# Editing an antibody Fv against an Rrf2 family transcriptional regulator

Target, an Rrf2 family regulator from a candidate division WOR-3 bacterium: MVKISQKTRYAVRALIRLSTYGNEGTTLKQISFKENIPLKFLEQIFSALVKAGILESKRGAEGGYRLKKDLSEITLYEVMKALREDVKLARCFDFVKKECPLAEYCSVESFWKELQNKITKIFEETTLGRK

Starting Fv: VH: QVQLVQSGAEVKKPGASVKVSCKASGYTRGTNLMHWVRQAPGQGLEWIGKIATSYGITHFNQKFEDRATLTVDRSTSTVYMELSSLRSEDTAVYYCAKESTKGIEYWGQGTTVTVSS VL: DIQMTQSPSSLSASVGDRVTITCRTSGNANRRIAWYQQKPGKAPKLLIYNADKLADAVPSRFSGSGSGTDYTLTISSLQPEDFATYYCQHSSSETYTFGGGTKVEIK

Folding the sequences together gives this model.
Amino acid sequence: MVKISQKTRYAVRALIRLSTYGNEGTTLKQISFKENIPLKFLEQIFSALVKAGILESKRGAEGGYRLKKDLSEITLYEVMKALREDVKLARCFDFVKKECPLAEYCSVESFWKELQNKITKIFEETTLGRK
Amino acid sequence: QVQLVQSGAEVKKPGASVKVSCKASGYTRGTNLMHWVRQAPGQGLEWIGKIATSYGITHFNQKFEDRATLTVDRSTSTVYMELSSLRSEDTAVYYCAKESTKGIEYWGQGTTVTVSS
Amino acid sequence: DIQMTQSPSSLSASVGDRVTITCRTSGNANRRIAWYQQKPGKAPKLLIYNADKLADAVPSRFSGSGSGTDYTLTISSLQPEDFATYYCQHSSSETYTFGGGTKVEIK
Repeated sequence: MVKISQKTRYAVRALIRLSTYGNEGTTLKQISFKENIPLKFLEQIFSALVKAGILESKRGAEGGYRLKKDLSEITLYEVMKALREDVKLARCFDFVKKECPLAEYCSVESFWKELQNKITKIFEETTLGRK
Repeated sequence: QVQLVQSGAEVKKPGASVKVSCKASGYTRGTNLMHWVRQAPGQGLEWIGKIATSYGITHFNQKFEDRATLTVDRSTSTVYMELSSLRSEDTAVYYCAKESTKGIEYWGQGTTVTVSS
Repeated sequence: DIQMTQSPSSLSASVGDRVTITCRTSGNANRRIAWYQQKPGKAPKLLIYNADKLADAVPSRFSGSGSGTDYTLTISSLQPEDFATYYCQHSSSETYTFGGGTKVEIK
């Protein structure tokens, strides 16, 4: 079953909240309070999102974060990739495909691969913005 | 180029409500934040609140928090400001404005709301 | 919420004068200060953002400066079209506040 992790769900909520604060964004502490997300967990999430070019961190003691691009330009897929999460239906679709013990006997691999591609495309096309 | 066109002037009695519309055309990069600012005759600018139009999330000046409502109709690119329990001191020109990466850069023409018995 | 004290409330000046308007905040504004010009019957026009950055198509005779709690708008050589009311404005992440305004009148 395809499952969206708590980490991804927190990231999406935090990004939407951040978008409401305008050009200067806000602090992790304020997002943590408003969204009821543990601050330490949010720090890990936002660090990954900065590395991925989704967020920009602000310098100084009062620090904080702001979006580098509009919500309509942020896909669910790139958020998940930034958090090192995927939507693989089966273990044989991991980036290390040799781990599937039945690879040489799997007569329906193309059926599952086609389904996986459709699911991945949905995530690639889903933005956080409301059009 | 961004244009903001507001609904026409309103005359209301004390205790009534008013709903002012602001239709946006054109698009600029940046936040999707729309602001409402009013100016009473001979007075300065007073910030009422803002709405982030993607999900309709609002922030208000505490003075207006229990009387003001901001909404958005994304299908028509129109935001609305409703002010309830009107008093004579609510007589003002009401502006909608759009935030850019620089600040509150694009302003509507203003809507005069007159509250009198 | 940060309170804003803008001074003077009005001033009289002649064309060519150097005009200075100040805005004091009750707490550190972190240079989140903008300046607006408003003429009678018109919407405000953004002049300065982030304390010292000029908005598009704003003449270079306008400048902003300041940090902490003290901010200044300067018009280096007043022109006839500069007679207007000027507002400072602070933004936090949630709320926005305008100063009381400074009316610049012809002497």

The Fv sits over the target's helix around T20 and the following loop, G22 to E24. The heavy chain surrounds T20, hydrogen-bonds to N23 and reaches toward L71 and R130. The light chain meets target Y21, Q30, K34 and E62.

Every structure and outcome here is a computed prediction, and none comes from an experiment. Numbering is sequential along each chain. Fv residues are marked heavy-chain or light-chain, and their contact partners belong to the target. Each round edits the template, the best design so far.

## Round 1: heavy-chain R29H and S54D

Heavy-chain R29, in CDR-H1, has no stable contact, and S54, in CDR-H2, only grazes target L71 and R130. The pair of edits is predicted to be advantageous and enters the template.

Heavy-chain H29 brushes target D70, while D54 packs against L71 and R130 and hydrogen-bonds to the R130 backbone. An acid may suit this spot, where target R130 lies near heavy-chain R74, but neither edit is tested alone.

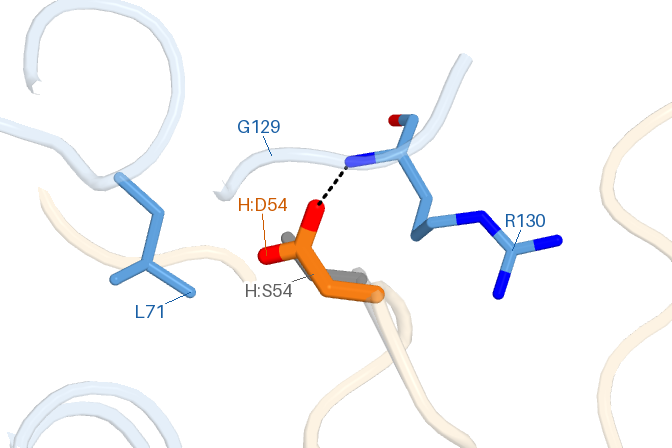
Heavy-chain S54D beside target L71, G129 and R130, with the old side chain gray, the new one orange and target residues blue. Each close-up shows one of several predicted models, with close polar atoms joined by dashes; the description keeps to bonds found in a majority of the models.

## Round 2: light-chain N50K and S93Y

Light-chain N50, in CDR-L2, grazes target E24, and S93, in CDR-L3, rests against Y21. The variant scores level with the template, which stays.

Light-chain K50 forms a salt bridge with E24 but approaches the like-charged target R66. Light-chain Y93 spreads over Y21 and G25 to T27 and hydrogen-bonds to E62. The added contacts bring no net predicted gain, perhaps partly because of repulsion.

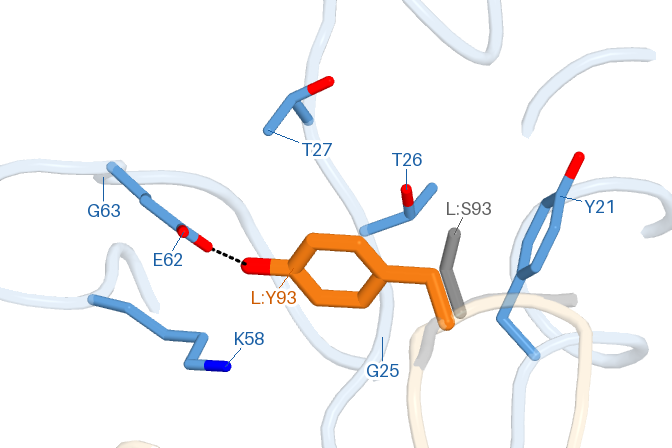
Light-chain S93Y with target Y21, G25, T26, T27 and E62.

## Round 3: heavy-chain Y55G

Heavy-chain Y55, in CDR-H2, packs against target I16 and R130 and hydrogen-bonds to the L128 backbone. The edit is predicted to be severely damaging and is dropped.

The Fv has no reliable placement. Glycine removes both ring and hydroxyl, which probably link the target's helix to its C-terminal segment, and it may also loosen the CDR.

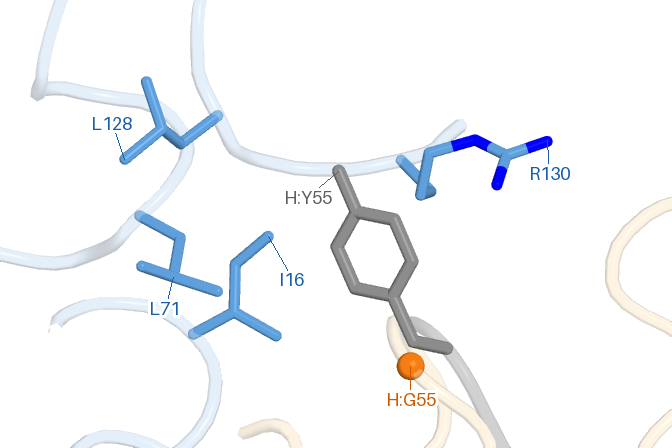
Heavy-chain Y55G overlaid on the template's pose, with target I16, L71, L128 and R130.

## Round 4: heavy-chain S100R

Heavy-chain S100, in CDR-H3, hydrogen-bonds through its backbone to target N23. Arginine is predicted to be tolerated, with no gain, so the template is unchanged.

Heavy-chain R100 makes no lasting contact, while light-chain N50 picks up a hydrogen bond to E24. This side chain seems to contribute little.

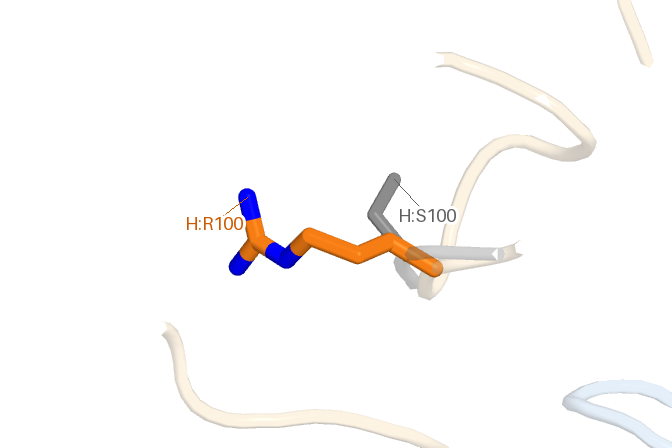
Heavy-chain S100R, with no target residue close enough to draw.

## Round 5: heavy-chain L33M and light-chain N50T

Heavy-chain L33, in CDR-H1, packs against target T20, and light-chain N50 skims E24. The predicted effect is strongly negative, and neither edit is kept.

No dependable pose emerges. Flexible methionine may fit T20 less well than branched leucine, but this round alone cannot separate the edits.

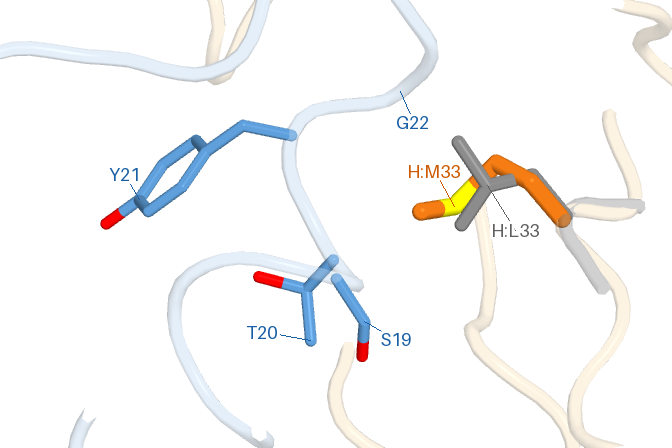
Heavy-chain L33M overlaid on the template's pose, with target S19 to G22.

## Round 6: heavy-chain T101R

Heavy-chain T101, in CDR-H3, makes a backbone hydrogen bond to target N23. The variant scores above the template and replaces it.

Heavy-chain R101 keeps that bond, packs against N23 and forms a salt bridge with D70. Heavy-chain H29 also gains a hydrogen bond to D70. The long, positive side chain probably helps by reaching an acid that threonine cannot.

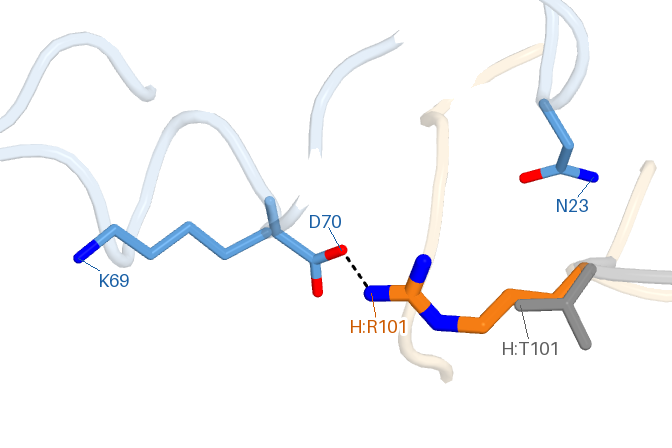
Heavy-chain T101R with target N23, K69 and D70.

## Round 7: heavy-chain A52G

Heavy-chain A52, in CDR-H2, sets its methyl group against target T20. Glycine scores far below the template and is discarded.

The pose shifts, leaving heavy-chain G52 faintly touching target N36. Heavy-chain H29, T31 and D54 lose contacts with D70, G22 and L71, respectively. The methyl probably helps seat the Fv, by filling space or steadying the loop.

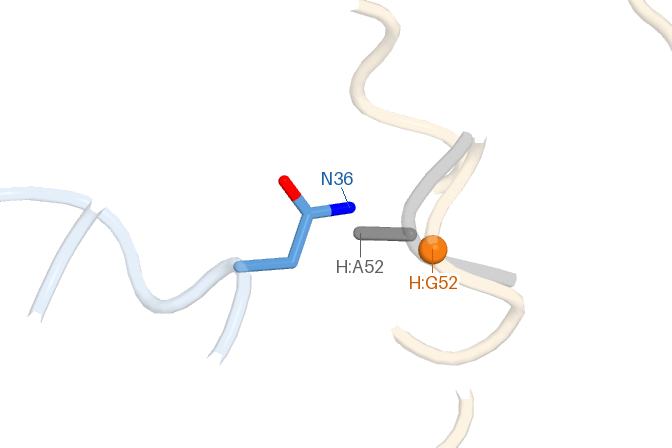
Heavy-chain A52G near target N36, with the earlier Fv overlaid on the variant's pose.

## Round 8: heavy-chain H29L and light-chain T95S

Heavy-chain H29 hydrogen-bonds to target D70, while light-chain T95, in CDR-L3, has no stable contact. Together the edits are predicted to be highly damaging, and the template stands.

The complex has no convincing pose. Leucine cannot hydrogen-bond to the acid through its side chain, a plausible cause, though the light-chain edit could also disturb its own loop.

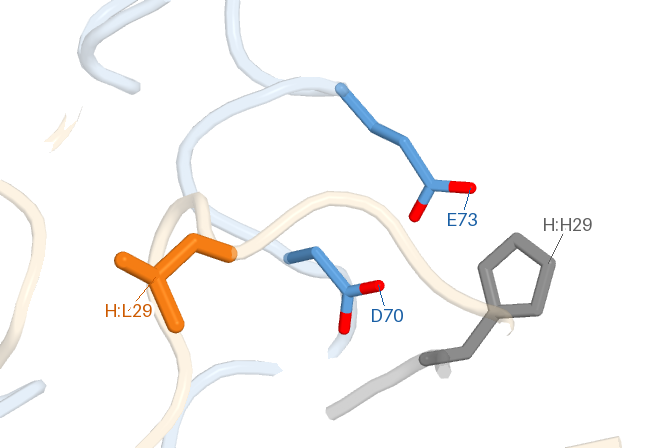
Heavy-chain H29L overlaid on the template's pose, with target D70 and E73.

## Round 9: heavy-chain D54L

Heavy-chain D54 lies against target L71 and R130 and hydrogen-bonds to the R130 backbone. Leucine has a large negative predicted effect and is not carried forward.

Heavy-chain L54 packs against L71 and G129 and hydrogen-bonds to R130 through its own backbone. Heavy-chain R74, in the framework, gains a bond to the R130 backbone. Since contacts persist, the cost may come from losing a polar, negative group near two arginines.

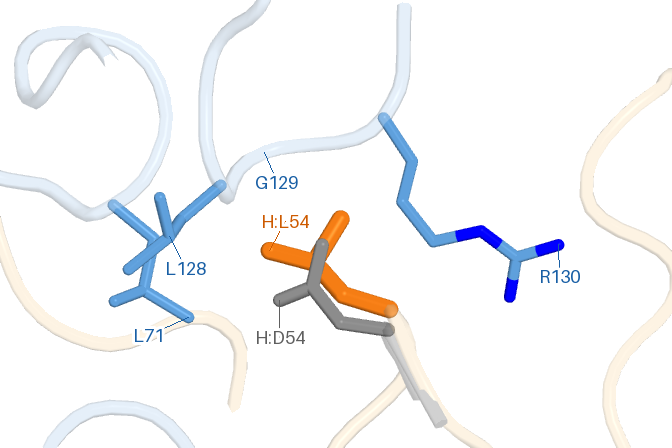
Heavy-chain D54L with target L71 and L128 to R130.

## Round 10: heavy-chain D54Y

The same aspartate, with its contacts to target L71 and R130, becomes tyrosine. This variant scores well below the template and is set aside.

Its placement is uncertain. The ring removes the charge and may crowd the site. Taken with leucine, it suggests that this position prefers a small polar residue.

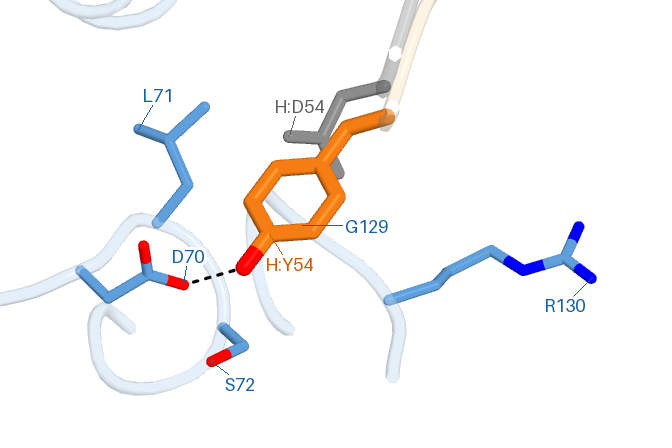
Heavy-chain D54Y with target D70, L71, S72, G129 and R130.

## Round 11: light-chain N50T

Light-chain N50 makes only glancing contact with target E24. Threonine is predicted to be tolerated but no better, so asparagine stays.

Light-chain T50 hydrogen-bonds to E24, and heavy-chain E99 gains a bond to the N23 backbone. The neutral result points to heavy-chain L33M as the likely problem in round 5, although the template has since changed.

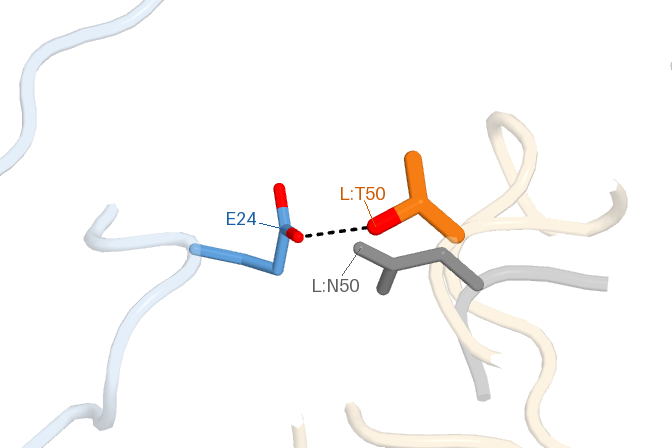
Light-chain N50T with target E24.

## Round 12: heavy-chain L33W

Heavy-chain L33 is one of the residues enclosing target T20. Tryptophan is predicted to be very damaging and is rejected.

No trustworthy pose is found. The indole is probably too large, and the methionine variant hints that shape matters here as well as hydrophobicity.

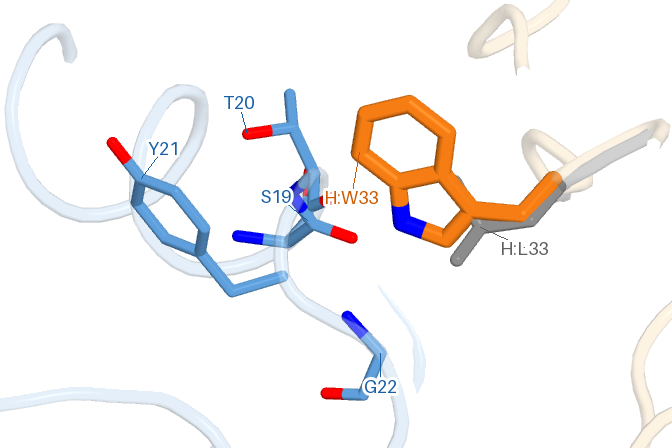
Heavy-chain L33W overlaid on the template's pose, with target S19 to G22.

## Round 13: heavy-chain S100L and light-chain N50Y

Heavy-chain S100 has its backbone bond to target N23, and light-chain N50 grazes E24. The predicted effect is neutral, and the template remains.

Heavy-chain L100 only brushes N23. Light-chain Y50 packs against E24, and light-chain R32 bonds to the E24 backbone. Heavy-chain H29 loses its bond to D70 and heavy-chain H59 its packing on T20, so gains and losses may cancel.

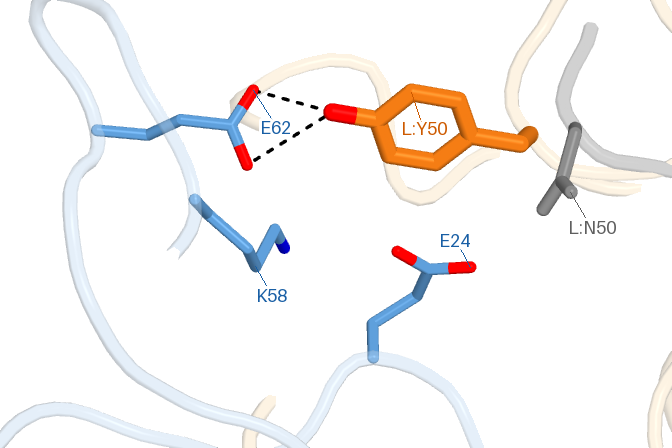
Light-chain N50Y with target E24, K58 and E62.

## Round 14: heavy-chain T53I

Heavy-chain T53, in CDR-H2, has no stable target contact. The predicted effect of isoleucine is positive, and the variant becomes the template.

Heavy-chain I53 has no stable contact either. However, heavy-chain Y27 now hydrogen-bonds to S72 and packs against K131. Heavy-chain D54 trades packing on L71 and R130 for G129, and Y55 stops packing on R130. The benefit looks indirect, perhaps a resettling of the loops, and the contacts do not establish its cause.

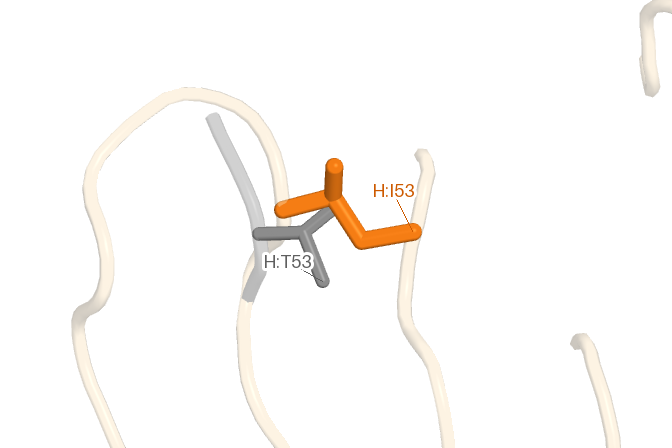
Heavy-chain T53I, with no target residue within drawing range.

## Round 15: heavy-chain E99D and S100T

In CDR-H3, heavy-chain E99 hydrogen-bonds to both side chain and backbone of target N23, and S100 adds its backbone bond. The pair scores below the template and is not kept.

Heavy-chain D99 has no lasting contact, whereas T100 keeps the backbone bond. Heavy-chain Y27 and H29 lose their contacts with S72, K131 and D70, though some packing on R130 and N23 returns. Aspartate may be too short to reach N23, but the edit is not isolated.

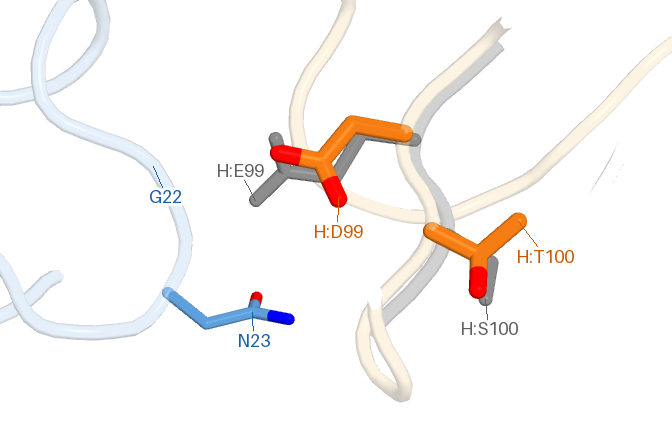
Heavy-chain E99D and S100T with target G22 and N23.

## Round 16: heavy-chain A52G

Heavy-chain A52 still packs against target T20, now with I53 as its neighbor. Glycine is again predicted to be severely damaging, and alanine stays.

This time no reliable pose is found. The result on two templates supports a role for the methyl in positioning the Fv.

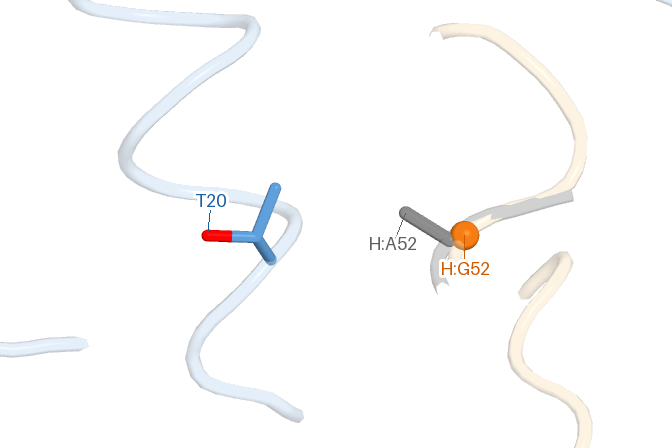
Heavy-chain A52G overlaid on the template's pose, with target T20.

## The final design

The best design comes from round 14 and carries heavy-chain R29H, T53I, S54D and T101R, with the light chain unchanged. It scores far above the starting Fv, and its interface is predicted with confidence.

Final Fv: VH: QVQLVQSGAEVKKPGASVKVSCKASGYTHGTNLMHWVRQAPGQGLEWIGKIAIDYGITHFNQKFEDRATLTVDRSTSTVYMELSSLRSEDTAVYYCAKESRKGIEYWGQGTTVTVSS VL: DIQMTQSPSSLSASVGDRVTITCRTSGNANRRIAWYQQKPGKAPKLLIYNADKLADAVPSRFSGSGSGTDYTLTISSLQPEDFATYYCQHSSSETYTFGGGTKVEIK

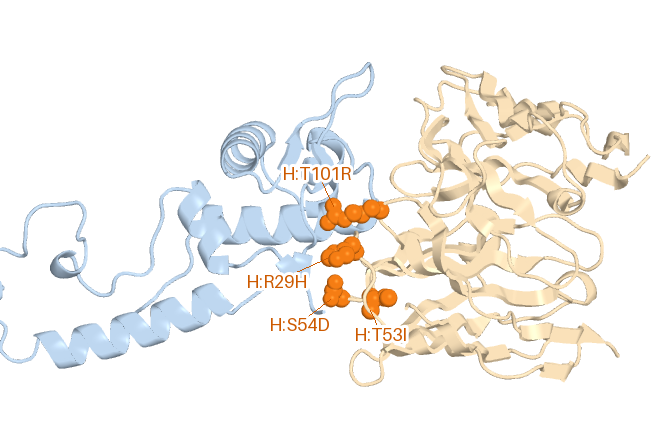
The final complex, with the target pale blue, the Fv pale orange and side chains that differ from the start as orange spheres.

## What the target wants from a binder

The predictions favor a close fit around target T20, with leucine at heavy-chain 33 and alanine at 52. Heavy-chain K50, I57 and H59 complete that patch but are untested. Tyrosine is favored at heavy-chain 55, against target I16 and L128, and aspartate at 54, beside R130. Isoleucine at heavy-chain 53 appears to help indirectly.

Polar partners are favored for target D70 and N23. Heavy-chain R101 reaches both, while H29 at D70 and E99 at N23 are supported only by paired edits. Light-chain R32, S93 and E94 add contacts with target Y21, E24, Q30, K34 and E62. Light-chain 50 and heavy-chain 100 accept varied side chains without predicted gain.

The predictions argue against glycine at heavy-chain 52 or 55, tryptophan and probably methionine at 33, and bulky hydrophobic residues at 54. Less firmly, they disfavor leucine at heavy-chain 29 and a shorter acid at 99.